User: The target is a HEAT repeat domain-containing protein from bacteria, and the binder is a nanobody. Residues are numbered sequentially along each chain.
Target sequence: MFRTTSHDSALEKEEVLYRQLGSLDAEQVAVALLELSRGDVNLERAAATCLQYLNDEDRCVRQCAVNSLTVLARRGAPLDLRATIYTLQRISMNGDDLNGSIPDALVVLQGIHLSRERWVQPLQDDYA
Starting binder sequence: QVQLVESGGGLVQAGGSLRLSCAASGSTFNIEFIGWYRQAPGKQRELVAVISSDGSTGYADSVEGRSTISSDNAKNTVYLQLSSLKPEDTAVYYCNAVKIVDEDGDDFSVYWGQGTQVTVSS

The two are predicted to dock like this:
Amino acid sequence: MFRTTSHDSALEKEEVLYRQLGSLDAEQVAVALLELSRGDVNLERAAATCLQYLNDEDRCVRQCAVNSLTVLARRGAPLDLRATIYTLQRISMNGDDLNGSIPDALVVLQGIHLSRERWVQPLQDDYA
Amino acid sequence: QVQLVESGGGLVQAGGSLRLSCAASGSTFNIEFIGWYRQAPGKQRELVAVISSDGSTGYADSVEGRSTISSDNAKNTVYLQLSSLKPEDTAVYYCNAVKIVDEDGDDFSVYWGQGTQVTVSS
């Protein structure tokens, strides 16, 4: 009797967003991606999902996927930032920077990547 | 709004040095990163160096050991010192800034300067 909590409500809201991603309306898919990136959700699943939408046929969906990835990266989602940066660079080289969204995302992701590499444990050189 | 103005570019011989400046004005609070990028003709824009609001710095492999990024917060200016310049360093150099635009950090604005040309003769 101790489970009528906000945790259960958050799980229900998260699953509503994943159902909305199945919509045939590209605007609903784009909104759901943004809401997913900001919601009380599983960050690993959300990031993997947004990566899949980088190849969507709808340009607004691709743009929102890029923007959602930068939000999730700042939130600490477990992204392979090197691979993500490479993927976005490749998409931009193939002719569509999504109206500046990819260059902007690259700036943010490269900044986050640098910051996180500096937070790793120091090298073991103290016996010198 | 943030305005960024680069200066310090020019023509230099290989092996020479340049100091690029990026002066920021406008609403400069909550800037998280300021970075330098470059774009050579026919190539994609690439990161050169970045400095974060906590003073941490990072450098691309192509310029590591030959560049230093620094800031003068009293002047709202970020500098990129380039040394041991090579002809492949020839590019337009752009400053950018990433500003956090909401309380939770979920939203960003990215600002770019207009660029300054660096030309390294062989």
Every structure and every binding verdict here is computed from a modelled interface, not measured. The first mutant pairs Gly58Ile in CDR2 with Phe108Glu in CDR3. Tell me plainly whether these substitutions help or harm the binder's binding.

Advisor: They harm it, and the predicted loss is large, so the start remains the running best. There, the binder's Phe108 lies against Thr70, Arg74 and Val108 of the target, while Gly58 only grazes the target's Leu114. The mutant has no reliable modelled pose, so its new contacts can't be read. A likely reason is that glutamate puts a charge where an aromatic ring had met a partly greasy surface, though the bulk of Ile58 could matter as well.

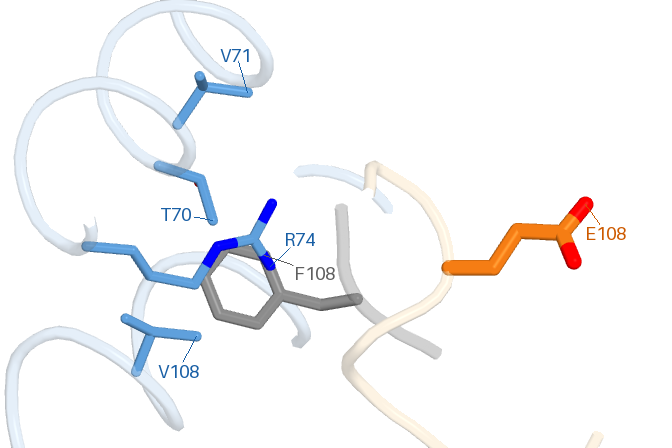
Phe108Glu near target residues Thr70, Val71, Arg74 and Val108, with the old side chain gray, the new one orange and the target blue. Only one of the repeated predictions is pictured each time, with dashes for its possible hydrogen bonds; only those that persist from model to model count as bonds in the text.

User: Evaluate the effect of Gly58Val with Phe108Arg, again made on the start, on the affinity of the binder for the target.

Advisor: Predicted affinity decreases, again by a large margin, and the running best stays put. The same two positions are involved: Phe108 loses its ring, and Gly58 gains a branched side chain beside the target's Leu114. No dependable pose emerges here either. Arginine at 108 probably suits the site poorly because it brings a positive charge close to the target's own Arg74.

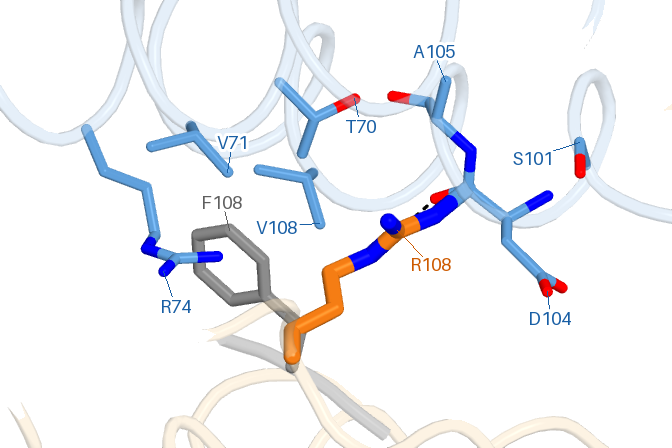
Phe108Arg, with target residues Arg74, Asp104 and Val108 among those drawn.

User: Next come two CDR3 substitutions on the same start, Asp102Gln and Val110Lys. Do they leave binding unchanged?

Advisor: No, predicted binding goes down, and by a lot; the start is kept. Asp102 lightly touches the target's Arg38, and Val110 rests against the target's Asp104. Lysine might look like a good partner for that aspartate, yet the model finds no convincing arrangement for the mutant. One possible cost is at 102, where glutamine gives up a negative charge near Arg38. The pair can't be separated.

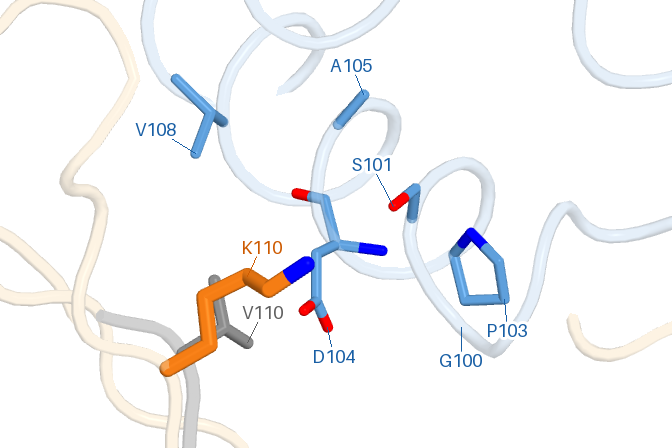
Val110Lys laid onto the earlier design's pose, near target residues Asp104 and Val108.

User: Does the CDR2 pair Thr57Ile and Gly58Lys, on the start, confer improved recognition of the target?

Advisor: No, recognition is predicted to worsen greatly, and the running best is unchanged. In the start, the backbone of Thr57 hydrogen-bonds to the target's Arg118, and Gly58 sits lightly by Leu114. The mutant's pose is too uncertain to show what becomes of either contact. A long, charged lysine is probably a poor neighbour for the target's greasy Leu114, but Ile57 may share the blame.

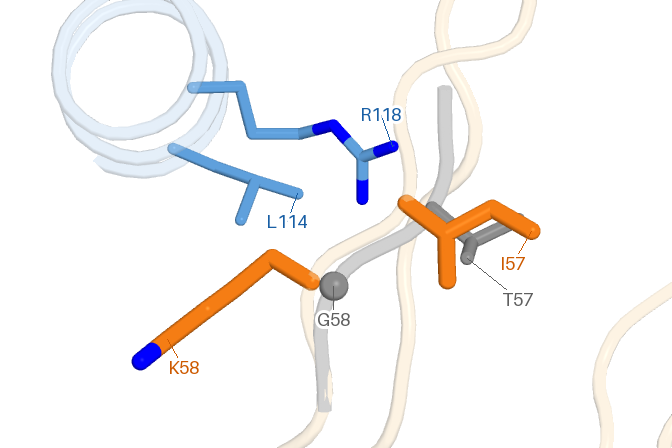
Thr57Ile and Gly58Lys laid onto the earlier design's pose, near target residues Leu114 and Arg118.

User: Does Glu32Asp in CDR1, together with Phe108Gly, weaken the interaction between the binder and the target?

Advisor: Yes, the interaction is predicted to weaken plainly, though the drop is smaller than in the mutants so far. The start is still the running best. Its Glu32 forms a salt bridge with the target's Arg74, beside the contacts made by Phe108. Aspartate keeps the negative charge on a shorter side chain, whereas glycine removes the ring altogether. That lost surface is a plausible cause, but the pose is too unsure to confirm it.

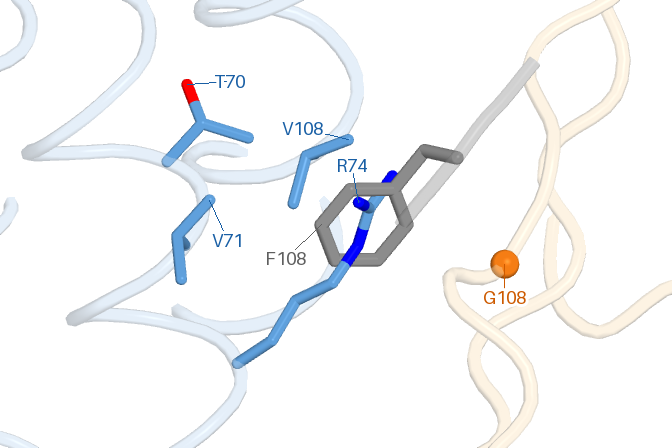
Phe108Gly near target residues Thr70, Val71, Arg74 and Val108.

User: Now Gly105Leu and Asp106Tyr, neighbours in CDR3, on the start. Tell me plainly whether they help or harm binding.

Advisor: They help, with a large predicted gain, and this mutant becomes the running best. Before, the backbone of Gly105 hydrogen-bonds to the target's Arg74, and Asp106 makes only light contact with Arg38, Val71 and Arg75. Afterwards, Leu105 lies on Arg38 and its backbone hydrogen-bonds there, while Tyr106 covers Val71 and Arg75 and its backbone bonds to Arg74. The binder also shifts: Leu47 reaches Leu114, while Tyr37 and Asn96 leave Val107 and Gln44 leaves Met93. Tyrosine's larger surface probably contributes, but the two substitutions came together.

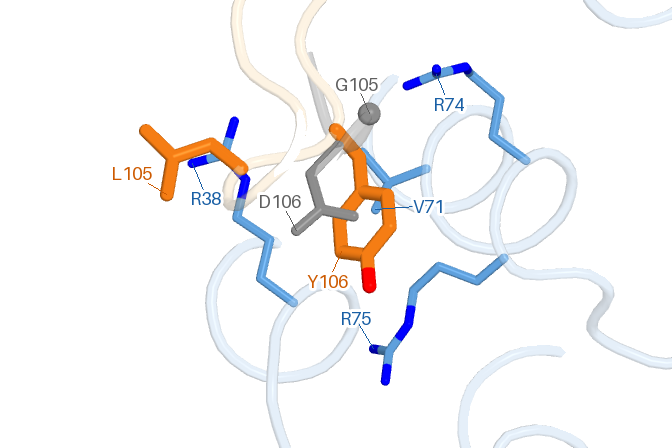
Gly105Leu and Asp106Tyr near target residues Arg38, Val71, Arg74 and Arg75.

User: On that new running best, evaluate the effect of Ser52Leu in CDR2 with Phe108Tyr on affinity.

Advisor: Predicted affinity decreases plainly, so the Leu105 and Tyr106 design is kept. Leu52 gains a firmer contact with the target's Ser115 than Ser52 had, and Phe33 now meets Val108. Tyr108, however, keeps only Val108, where Phe108 also touched Thr70 and Asp104. That narrower contact may explain the loss, but the modelled contacts don't settle which substitution is responsible.

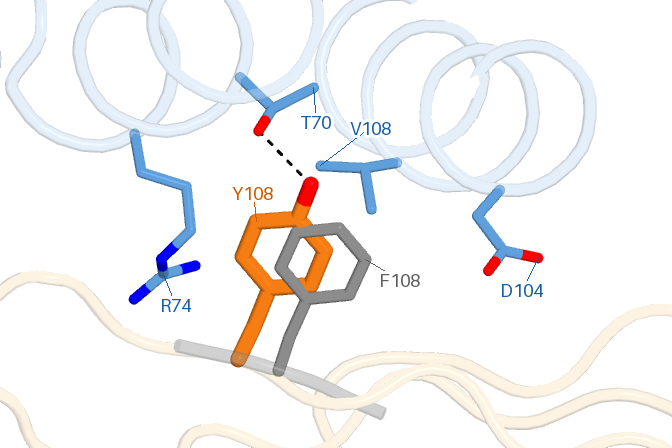
Phe108Tyr near target residues Thr70, Arg74, Asp104 and Val108.

User: Does Gly58Ser with Val110Thr, on the same running best, leave binding unchanged?

Advisor: No, predicted binding goes down sharply, and the running best stands. Val110 lies against the target's Asp104 and Val107, with Gly58 just brushing Leu114. Both changes are small in size, and both add a hydroxyl group. Threonine is more polar than valine, which may suit Val107 less well, but without a trustworthy pose the size of the drop remains unexplained.

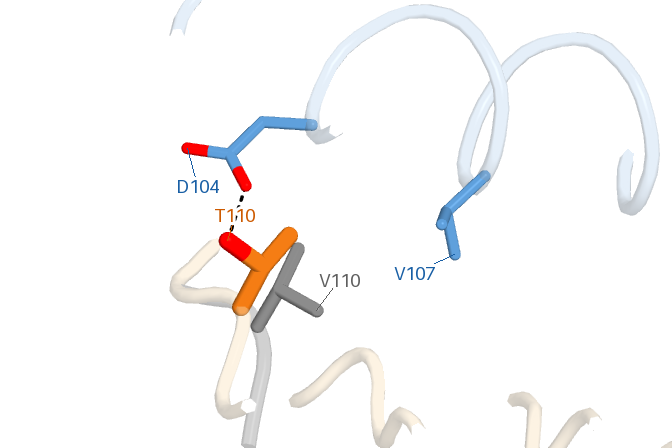
Val110Thr near target residues Asp104 and Val107.

User: Does Phe33Met in CDR1, joined by Ser52Arg in CDR2, confer improved recognition of the target?

Advisor: Yes, recognition is predicted to improve plainly, and this mutant is the new running best. Met33 keeps the contact with the target's Gly111 but gives up Ile112. Arg52 lies against Ser115, which Ser52 only skimmed, although it also comes near Arg116, a like charge. The longer side chain's added reach may outweigh that repulsion, but neither substitution is tested alone.

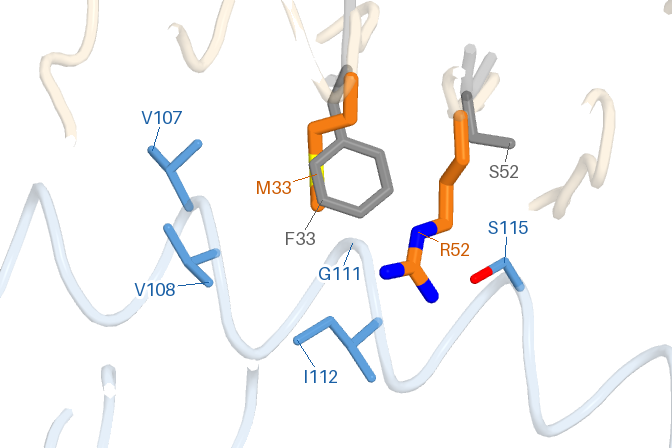
Phe33Met and Ser52Arg, with target residues Gly111, Ile112 and Ser115 among those drawn.

User: With Met33 and Arg52 now carried forward, does Gly58Phe plus Phe108Tyr weaken the interaction?

Advisor: Yes, the predicted interaction weakens greatly, and the running best holds. Phe58 does find the target's Leu114 and Trp119, and Tyr108 gains a hydrogen bond to Thr70. Yet the binder moves: Leu47 leaves Gln110, Val50 leaves Gly111, and Arg52 leaves Ser115. Met33 and Tyr37 reach Val107 and Gln44 reaches Met93, without rescuing the result. The bulk of Phe58 may be what displaces its neighbours.

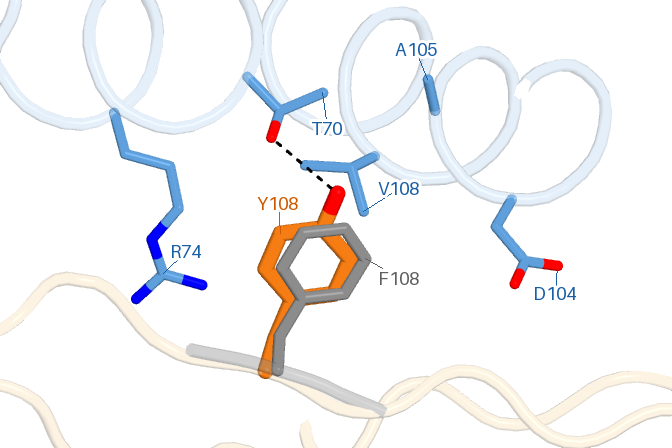
Phe108Tyr, with target residues Thr70, Arg74 and Val108 among those drawn.

User: Tell me plainly whether Met33Phe, with Glu103Pro in CDR3, helps or harms the running best.

Advisor: It harms binding, by a plain predicted margin, so Met33 and Glu103 stay. Phe33 actually touches more of the target, adding Val107 and Val108 to Gly111. Residue 103 has no lasting target contact before or after. The contacts therefore don't explain the loss; proline's stiffening of the loop is one possibility.

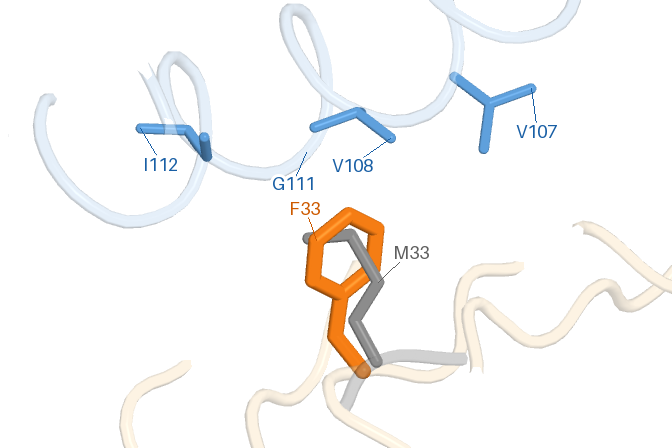
Met33Phe near target residues Val107, Val108, Gly111 and Ile112.

User: Evaluate the effect on affinity of Ser56Gly in CDR2 together with Phe108Tyr.

Advisor: There is no discernible predicted effect, and the running best is retained. Residue 56 stays at the edge, grazing the target's Ser115 and, as glycine, Trp119 too. Tyr108 holds Thr70 and Val108 but loses Asp104. Tyrosine keeps the aromatic ring, which may be why the pair is tolerated here.

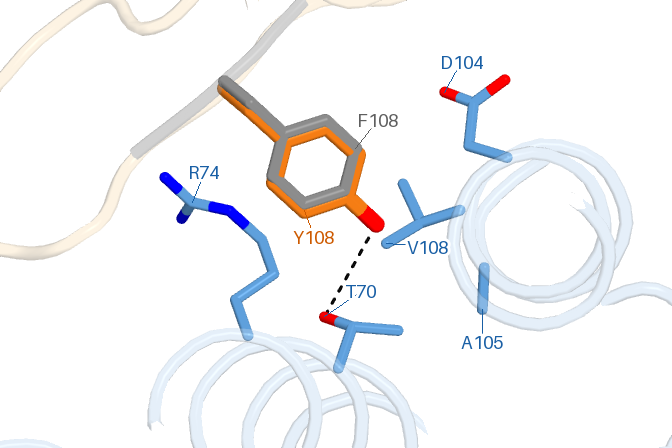
Phe108Tyr, with target residues Thr70, Asp104 and Val108 among those drawn.

User: Does Gly58Trp with Tyr106Asn leave the running best's binding unchanged?

Advisor: No, predicted binding goes down by a large amount, and the mutant is set aside. Tyr106 had covered Arg38, Val71 and Arg75, with a side-chain hydrogen bond to Arg75 and a backbone one to Arg74. Asn106 retains only a contact with Arg75. Trp58 meets Leu114 and Trp119, but the binder shifts, and Val50 loses Gly111 and Leu114 while Leu47 also loses Leu114. Asparagine's smaller, non-aromatic side chain probably costs surface, though Trp58 may be equally to blame.

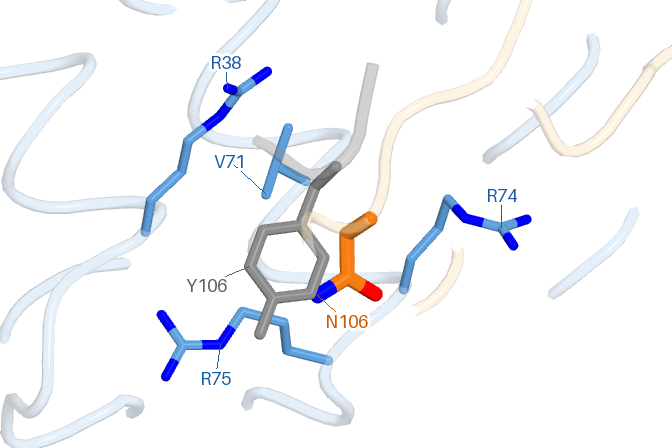
Tyr106Asn near target residues Arg38, Val71, Arg74 and Arg75.

User: Does Ser56Gln, paired with Leu105Phe, confer improved recognition?

Advisor: No; predicted recognition is essentially unaffected, and the running best remains. Phe105 does what Leu105 did, lying on the target's Arg38 with its backbone hydrogen-bonded there. Gln56 still only skims Ser115, now with Arg116. Both residues at 105 are large and greasy, which fits the similar result.

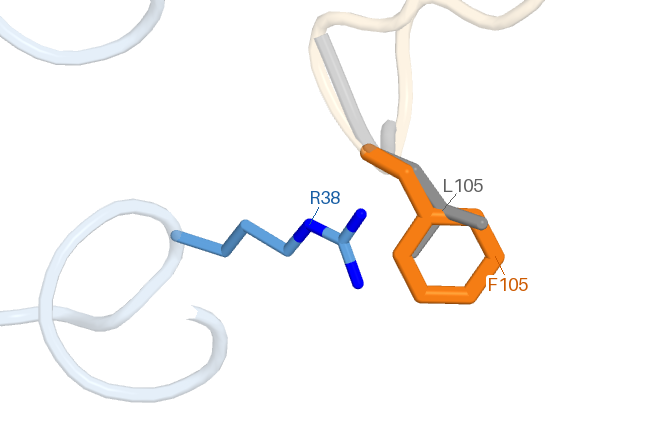
Leu105Phe near target residue Arg38.

User: Does Gly58Trp weaken the interaction when it comes with Tyr59Phe instead?

Advisor: Yes, and the predicted weakening is large; the running best is kept. Trp58 lies on the target's Leu114, while Phe59 loses the light touch Tyr59 had there. The pose shifts, taking Val50 off Gly111 and Leu114 and Val98 off Val108. New contacts from Tyr37 and Asn96 to Val107, and from Gln44 to Met93, don't compensate. The large indole at 58 again seems a likely cause of the displacement.

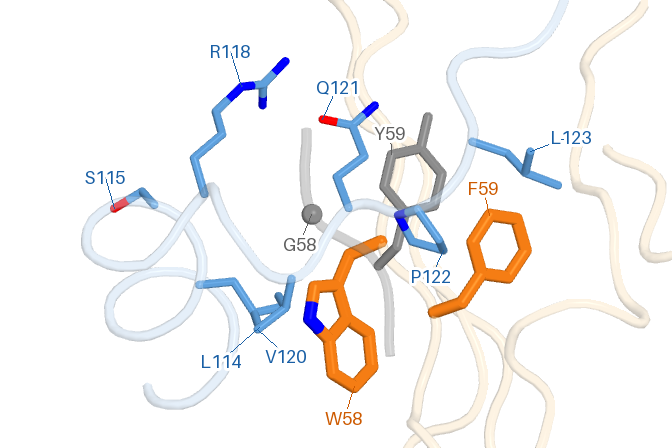
Gly58Trp and Tyr59Phe, with target residues Leu114, Ser115 and Arg118 among those drawn.

User: Tell me plainly whether Ile100Pro and Phe108Asp, both in CDR3, help or harm the running best.

Advisor: They harm it, with a plain predicted loss, and nothing is carried forward. Residue 100 grazes the target's Arg74 either way. Asp108 replaces the broad contact of Phe108 with a faint one to the target's Asp104, a like charge that probably repels it. As the binder shifts, the backbone hydrogen bonds from Leu105 to Arg38 and from Tyr106 to Arg74 disappear, as does Tyr106's contact with Val71. Met33 gains Val108.

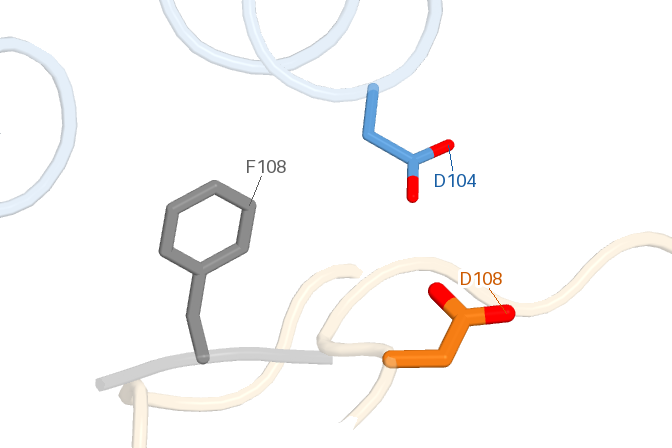
Phe108Asp near target residue Asp104, with the old binder laid onto the new pose.

User: Evaluate the effect of Leu105Pro with Asp107Glu on the running best's affinity.

Advisor: Predicted affinity increases plainly, and this mutant becomes the running best. Pro105 gives up Leu105's contacts with the target's Arg38, and its backbone hydrogen-bonds to Arg74 instead. Glu107 preserves the salt bridge that Asp107 made with Arg38. The binder's Asp104 now adds its own salt bridge to Arg38, and Tyr106's side chain hydrogen-bonds to that residue's backbone, though it leaves Arg75. The extra acidic partner for Arg38 may explain the gain, but the two substitutions can't be credited separately.

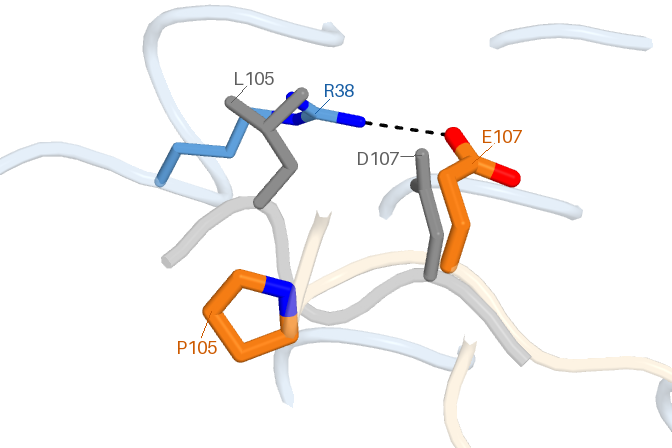
Leu105Pro and Asp107Glu near target residue Arg38.

User: Which design is the overall best, and what does this target want from a binder?

Advisor: The overall best is this last running best, predicted to bind far better than the start. It differs by Phe33Met, Ser52Arg, Gly105Pro, Asp106Tyr and Asp107Glu.
Final binder sequence: QVQLVESGGGLVQAGGSLRLSCAASGSTFNIEMIGWYRQAPGKQRELVAVIRSDGSTGYADSVEGRSTISSDNAKNTVYLQLSSLKPEDTAVYYCNAVKIVDEDPYEFSVYWGQGTQVTVSS

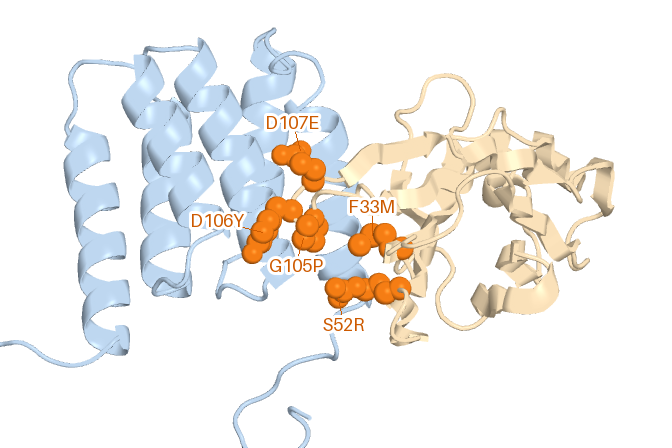
The whole final complex, with the target pale blue, the binder pale orange and the side chains that differ from the start shown as orange spheres.

The predictions favor a CDR3 that meets the target's arginines with acids and an aromatic residue. Acidic side chains at 104 and 107 pair with Arg38, and Glu32 in CDR1 pairs with Arg74. Tyr106 suits the surface around Arg38 and Val71; asparagine there appears only in a much weaker mutant. Position 108 favors a broad aromatic ring against Thr70, Asp104 and Val108. Phenylalanine is the safest choice, tyrosine gives mixed results depending on its partner, and glutamate, arginine, aspartate and glycine all occur in weaker mutants. Val110 is best left greasy, since lysine and threonine both accompany large losses.

In CDR2, keep Gly58: every replacement tried, whether small, greasy, bulky or charged, comes with a large predicted loss, though always beside a second substitution. Arg52 and Met33 arrive together in an improved design, so their separate worth is unknown. Position 105 accepts leucine, phenylalanine or proline, and position 56, at the edge, seems forgiving. Above all, an added contact is not a gain if it pulls Val50 and its neighbours away from Gly111 and Leu114.